The binder covers a largely helical patch on phosphoglycerate mutase from Desulfatibacillum, where aliphatic and aromatic side chains lie among charged ones and a short loop joins two helices. All structures and binding outcomes described here come from computational prediction, not from measurement.

Target sequence: MSVIYLIRHGQASFGEDNYDKLSDLGVRQSQIVAQRLAEHGVKFDSVITGTLQRQIHTAQALYDAYEKKGLELPERKTMPEFNEYPSDEVLMGYLPRLEAKEPSLAEHFDKIYTDRRSFQLVFEKAMQTWASGQDDVPGITPWLEFTATVNKGLDAIMASHGSGTNVAVFSSGGPISVALQRTMHLSHERTMEVSWQVMNASITRLKFSGNRINLYAFNQFGHLEAVKDKTVLTYR

Starting design, an 81-residue minibinder: RKRLFSWIPLSPAPLEAVRQIAAILERNPGLSAEETSRVVDRFIPTLSSPGDRWLLKVLRRVLRRLGSPEERLEQVRGVVN

Predicted starting complex, target first:
Amino acid sequence: MSVIYLIRHGQASFGEDNYDKLSDLGVRQSQIVAQRLAEHGVKFDSVITGTLQRQIHTAQALYDAYEKKGLELPERKTMPEFNEYPSDEVLMGYLPRLEAKEPSLAEHFDKIYTDRRSFQLVFEKAMQTWASGQDDVPGITPWLEFTATVNKGLDAIMASHGSGTNVAVFSSGGPISVALQRTMHLSHERTMEVSWQVMNASITRLKFSGNRINLYAFNQFGHLEAVKDKTVLTYR
Amino acid sequence: RKRLFSWIPLSPAPLEAVRQIAAILERNPGLSAEETSRVVDRFIPTLSSPGDRWLLKVLRRVLRRLGSPEERLEQVRGVVN
């Protein structure tokens, strides 16, 4: 029996040209999860990230914490299969279609600049339309292709690791929700909803043997709660 | 600070276009709703994404409903500040 530790990246920065960068809070969250893993002395046989800066920088906190404790880690690897879905592209690709086809949202489109609820309704409808697989937009990766890519990444990990191994994967809410979908047989709609609930620097654990994979724990954030500072509890 | 709302990760291109629109309205404080719409229209084709263009089309529509140049400038500043 082996374990995959899916870790969502720390909070990202906003308002600058590079919002793929961790915020100061995101750095702190990364240190908290890394220190918890180092305190438990988890021996990782692989450390994997996607290609996103926020994922890579969250993983760096693990290396820093393990070094301070004199614990060894293997050289990190990158797998693009664990990148987040492109929510900005999806939103922007679906906005004109939603206005043309969704009369229930008519009163909200002119308010997206000033009313957070109006934006949330539009955003959620765009993401769910994409996740339905029934209204693809040219130039945007289909949701089903996104889910297939994540599952190929999980298959590759299971095929390349023997029994008694621990694998750290620094990823995002999208891939973590796909892993939950696979193990719990969620609909695409519920999978998209779950992706919005995964906490920054949370731990999700999957147990696998050969090609069998099961959920062990989902969205653990007790290490963040132990800090007793509610500002470190963030998601979405 | 450059976003009206922190929950939306807007790309740089539409934000820069709106900044330039704000600058034009500041330099020309008496523009009519129609003249303001034409200013916005200059920037829509500079955006490659249909969603980015849609954002400016919505902004144009909102600005056209405002009754004074002062209200239109305030709205545009609110998007970029």

At the start, the binder's N-terminal loop lies against target D88, Y113 through R116, and F119. Its third helix meets the target's nonpolar M92, L95, P96, F109 and I112 and forms salt bridges with E99 and D110. The third and fourth helices also touch target Y113. Each trial mutates the running best, initially this design, and is compared with it.

With I8->F + S49->Y, computed binding goes down. Both sites are in binder loops, where I8 rests against target F119 and S49 grazes target M92. The larger aromatic rings may be hard to accommodate, but the variant has no reliable pose in which to check. The starting design stays.

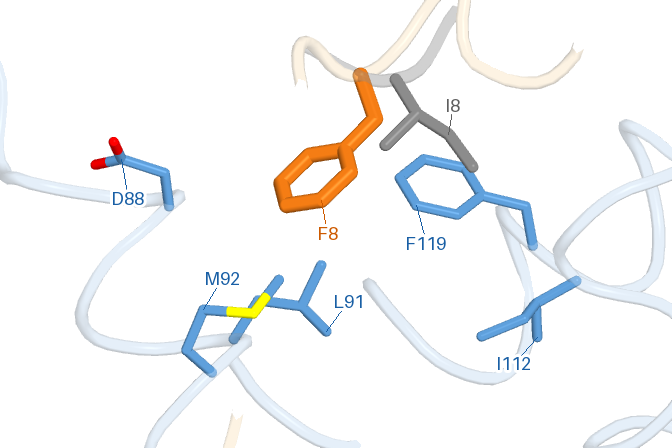
I8->F near target D88, L91, M92, I112 and F119, with the old side chain gray, the new one orange and target residues blue. Dashes in these pictures mark polar contacts in a single prediction; some don't hold up in repeat predictions, and the text doesn't count them.

F5->K + P14->Y improves the modelled interface. The loop gives up its contact between F5 and target Y113, and the lysine finds no lasting partner. In the first helix, however, tyrosine reaches Y113 where proline made no steady contact, lying against it and forming a hydrogen bond. That plausibly outweighs the loss, though the mutations are not tested apart. Both enter the running best.

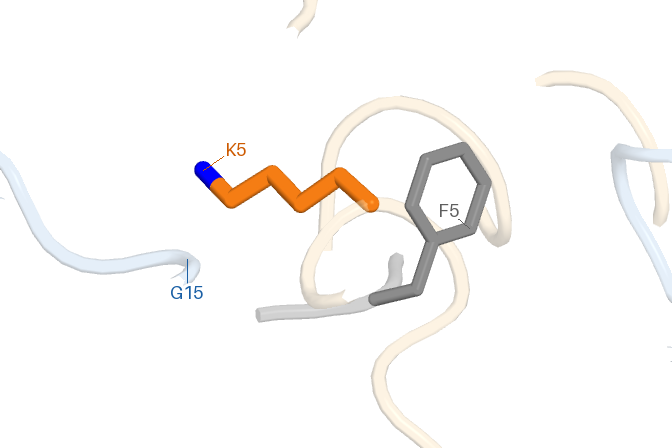
F5->K near target G15, with the old binder laid onto the new pose.

Predicted affinity rises with L10->F. Leucine at this loop position has no stable contact with the target, whereas phenylalanine settles against target Y113. The longer, flat side chain probably supplies aromatic contact that leucine cannot, and it is carried forward.

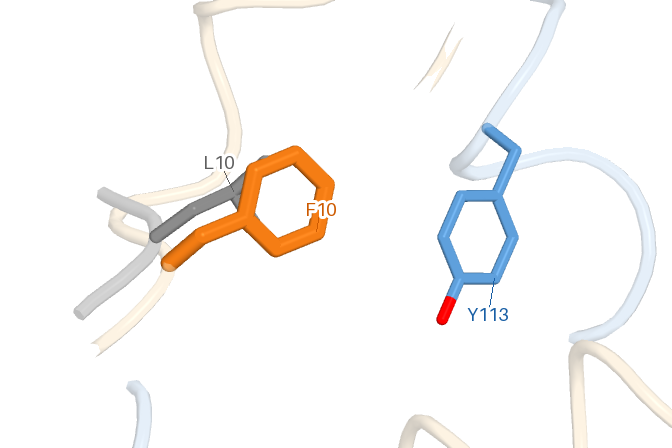
L10->F beside target Y113.

L4->Q + V79->I sends computed binding up. Loop residue L4 by now has no steady partner, and glutamine in its place touches target E16, an acidic neighbor suited to a polar amide. In the fourth helix, isoleucine keeps valine's contact with target Y113 and adds a carbon that may fill the space better. Either could be responsible, and both are kept.

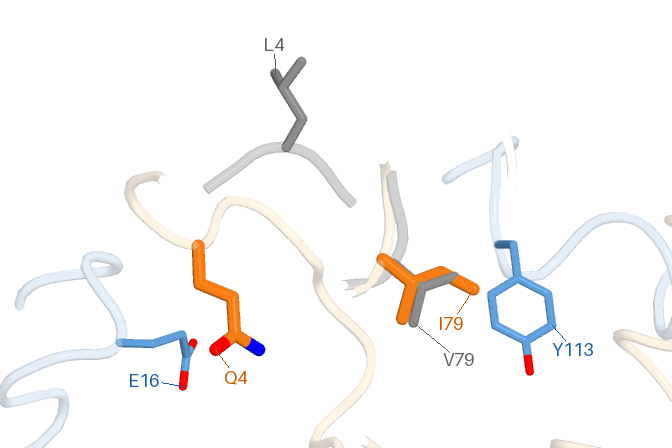
L4->Q + V79->I with target E16 and Y113, the old binder laid onto the new pose.

The modelled interface deteriorates sharply with Y14->F + I79->Y. Without its hydroxyl, binder residue 14 loses the hydrogen bond to target Y113 and only brushes it. Y79 still touches Y113, but binder L55 loses target L95. The missing bond, crowding by the new ring, or both could explain the drop, and the pair is discarded.

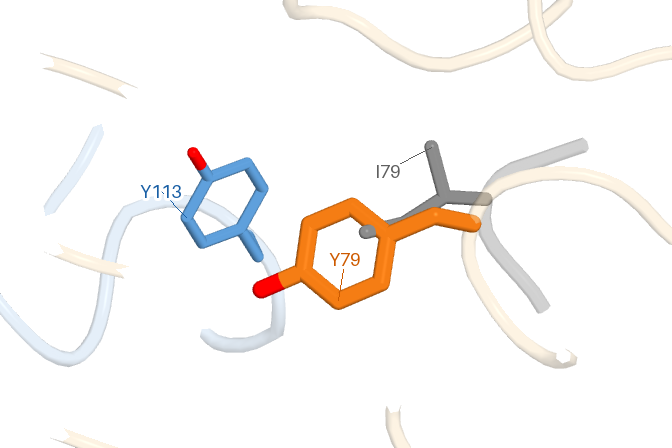
I79->Y beside target Y113.

Q4->V + Y14->R leaves predicted affinity about level. Valine drops the contact with target E16, and arginine trades the bond to target Y113 for a glancing touch on M92. Binder I8 loses target I112 and binder F10 loses Y113, while binder L55 gains contact with Y113. The contacts do not readily explain so little change, but the Y14 hydrogen bond appears dispensable in this combination. The running best stands.

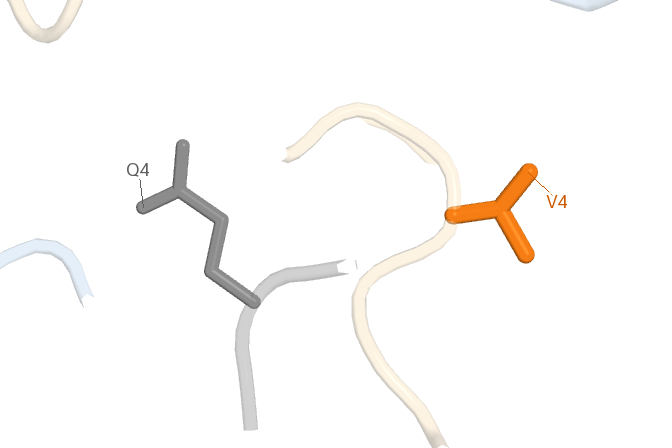
Q4->V, with the old binder laid onto the new pose and no target residue close enough to draw.

For Y14->H + L59->S, predicted affinity falls. Histidine makes no lasting contact, while serine in the third helix replaces leucine's nonpolar contact with target Y113 by a hydrogen bond. Binder R61 also lies less closely against target D110. The new bond seemingly cannot offset these losses, and neither mutation is retained.

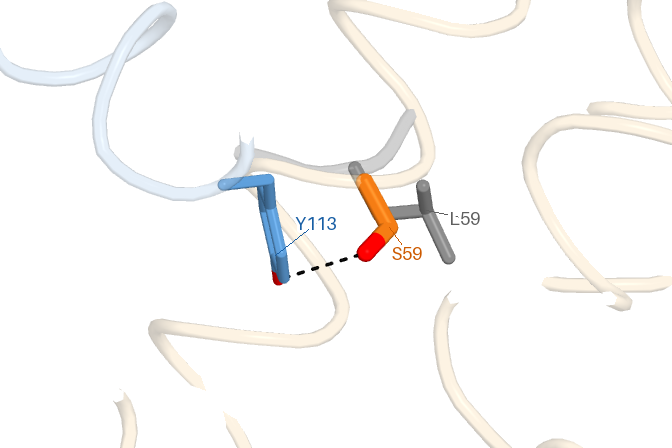
L59->S beside target Y113.

Computed binding drops steeply with W54->F. This third-helix tryptophan lies against target L95, P96, E99, F109 and I112 and hydrogen-bonds to E99. Phenylalanine preserves the other contacts but loses I112 and the bond. The site appears to need the indole's breadth, its NH donor, or both, so tryptophan stays.

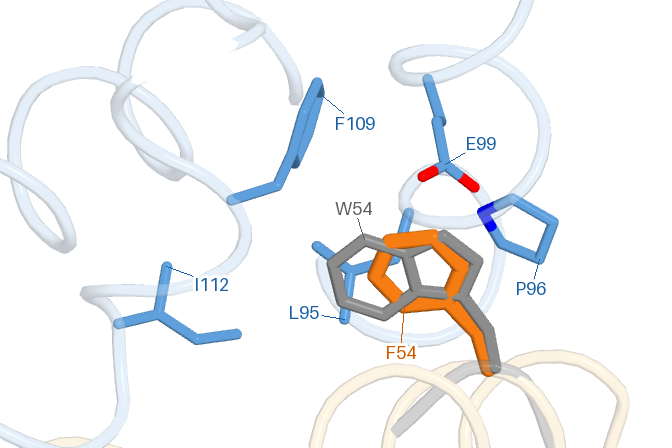
W54->F among target L95, P96, E99, F109 and I112.

L55->F + L59->R makes the modelled interface deteriorate badly. In the running best's third helix, L55 meets target M92 and L95 and makes a backbone hydrogen bond with Y113, which L59 also touches. Added bulk and charge may suit these nonpolar contacts poorly, although the variant's placement is too uncertain to tell. Both leucines remain.

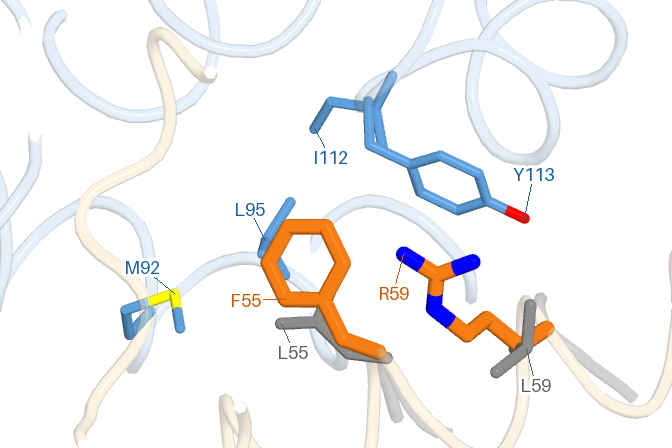
L55->F + L59->R with target M92, L95, I112 and Y113.

After V62->A, computed binding goes down. Valine in the third helix rests against target D110, which alanine scarcely reaches. Even beside a charged residue, nonpolar bulk seems useful for filling space, and valine is kept.

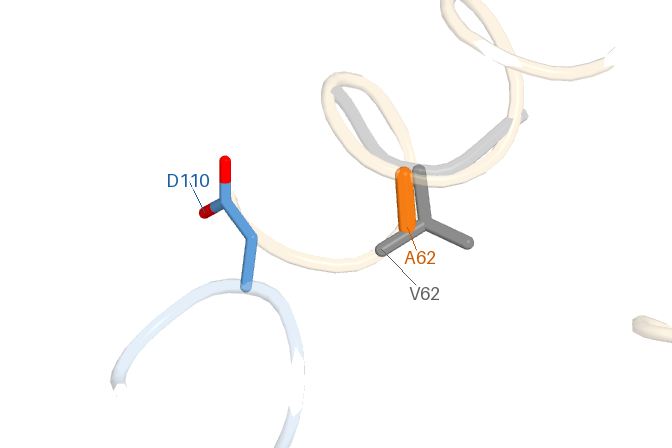
V62->A beside target D110.

Predicted affinity falls a long way with F10->I + W54->L, and no dependable pose emerges. The pair removes the loop's ring against target Y113 along with the indole that bonds to target E99. Smaller aliphatic side chains probably cover these surfaces less well, in keeping with the earlier single mutations at both sites. The variant is dropped.

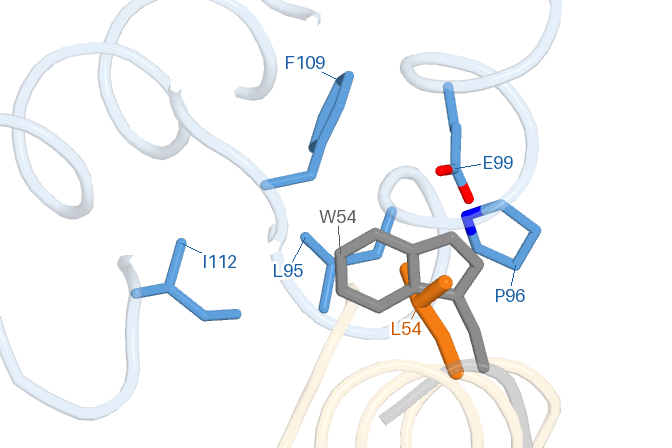
W54->L with target L95, P96, E99, F109 and I112, the variant laid onto the earlier design's pose.

With F10->E + R65->N, the modelled interface deteriorates greatly. Glutamate hardly reaches target Y113, and the short, neutral asparagine in the third helix loses arginine's salt bridge to target D110. Binder V58 and L59 also lose Y113, and binder L55 loses target L95, suggesting that the helix sits less snugly. The running best is unchanged.

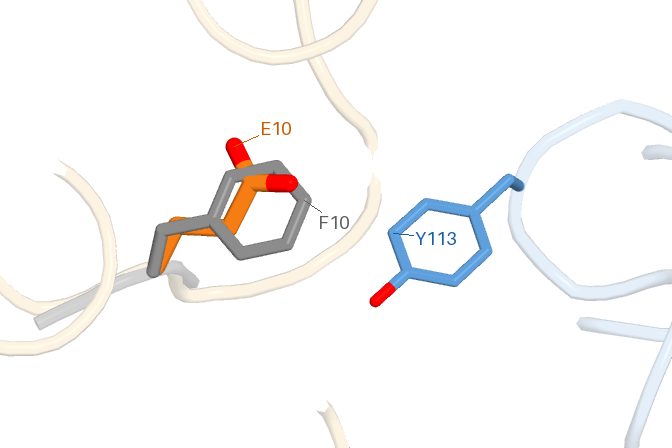
F10->E beside target Y113.

I8->V + R61->Q brings a large fall in predicted affinity. Loop residue I8 in the running best touches target I112, Y113 and F119, while third-helix R61 forms salt bridges with target E99 and D110. Valine offers less nonpolar surface and glutamine no charge, but without a trustworthy pose their effects are conjecture. Neither is adopted.

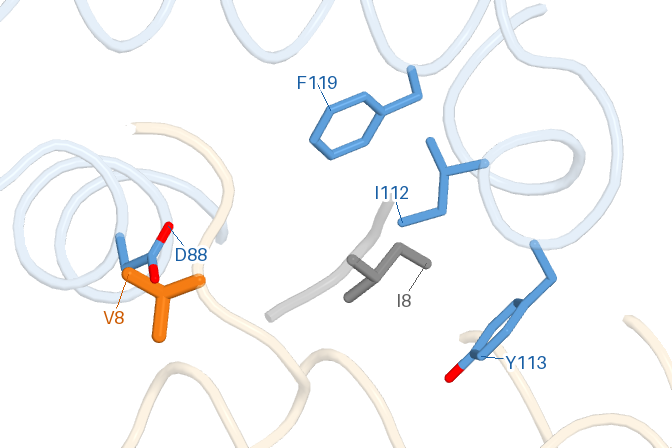
I8->V with target D88, I112, Y113 and F119, the variant laid onto the earlier design's pose.

Computed binding goes down with I79->L. Both isomers touch target Y113 from the fourth helix, so the contacts do not explain the difference. Isoleucine, which may simply be the better shape, stays.

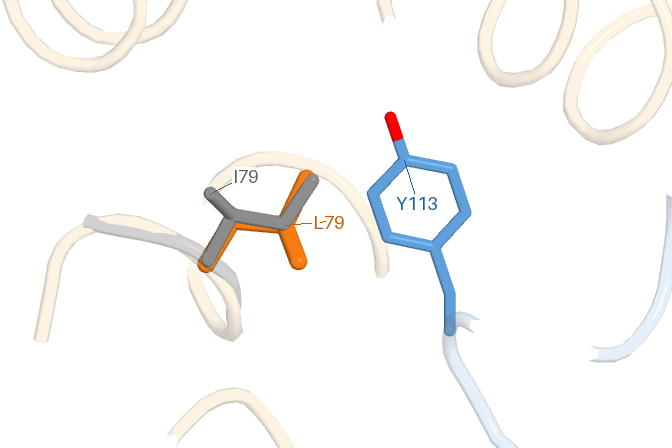
I79->L beside target Y113.

W7->D + P9->H lowers predicted affinity markedly. In the binder's loop, W7 spreads over target T114, D115, R116 and F119 and hydrogen-bonds to the I112 backbone, while P9 meets target D88, L91 and M92. Aspartate keeps F119 and forms a salt bridge with R116; histidine bonds to D88 and touches target F14 and Y19. The pose shifts, taking binder I8 off target Y113 and loosening binder R65 against target D110. The new polar pairings apparently cannot replace the broad nonpolar fit, and both mutations are set aside.

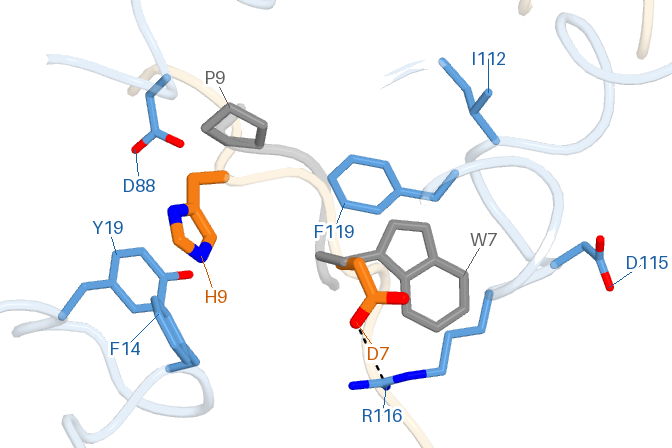
W7->D + P9->H among target F14, Y19, D88, I112, D115, R116 and F119.

The modelled interface deteriorates with V58->M. Valine in the third helix touches target Y113, but the longer methionine reaches target F109 and D110 instead. Binder R61 loses its salt bridge to D110 and binder R65 loses close contact with that residue, suggesting that methionine intrudes on the charged cluster. Valine is retained.

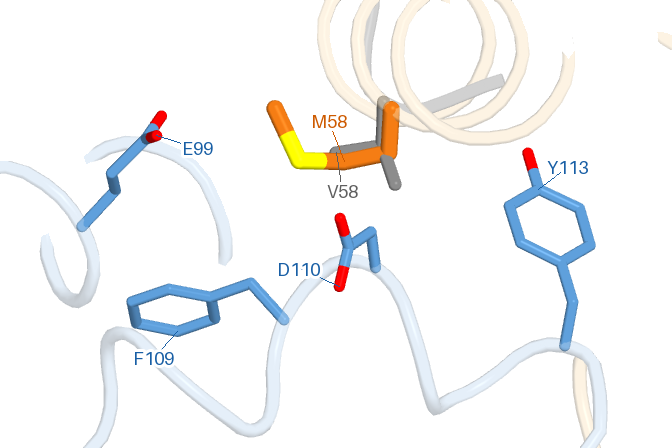
V58->M among target E99, F109, D110 and Y113.

The overall best carries L4->Q + F5->K + L10->F + P14->Y + V79->I. Its predicted binding is far better than the starting design's, and its interface is modelled with confidence.

Final design: RKRQKSWIPFSPAYLEAVRQIAAILERNPGLSAEETSRVVDRFIPTLSSPGDRWLLKVLRRVLRRLGSPEERLEQVRGIVN

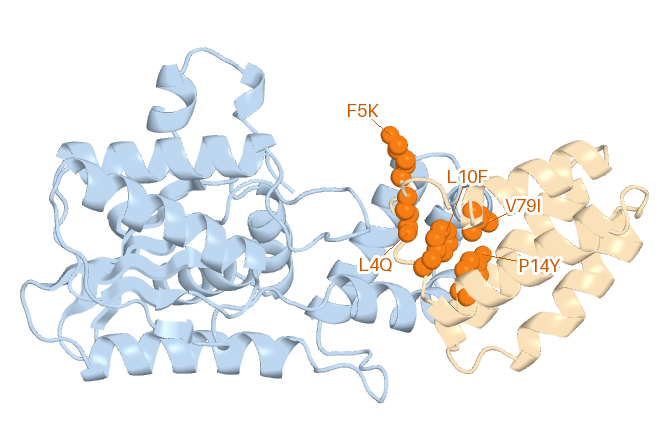
The final complex, with the target pale blue, the binder pale orange and side chains that differ from the start as orange spheres.

The predictions favor a binder that surrounds target Y113 with nonpolar side chains: phenylalanine at binder position 10, valine at 58, isoleucine at 79 and, on less direct evidence, I8 and L59. Binder Y14 adds a hydrogen bond there, though it appears replaceable. The target's L95, P96, F109 and I112, edged by E99, call for tryptophan at 54, and target D110 for valine's bulk at 62. Paired mutations also support keeping the binder's arginines at 61 and 65 against the acidic patch, leucine at 55, and W7 and P9 in the loop. The predictions argue against shrinking W54 or V62, lengthening V58, neutralizing the arginines, or trading broad nonpolar contact for isolated polar bonds.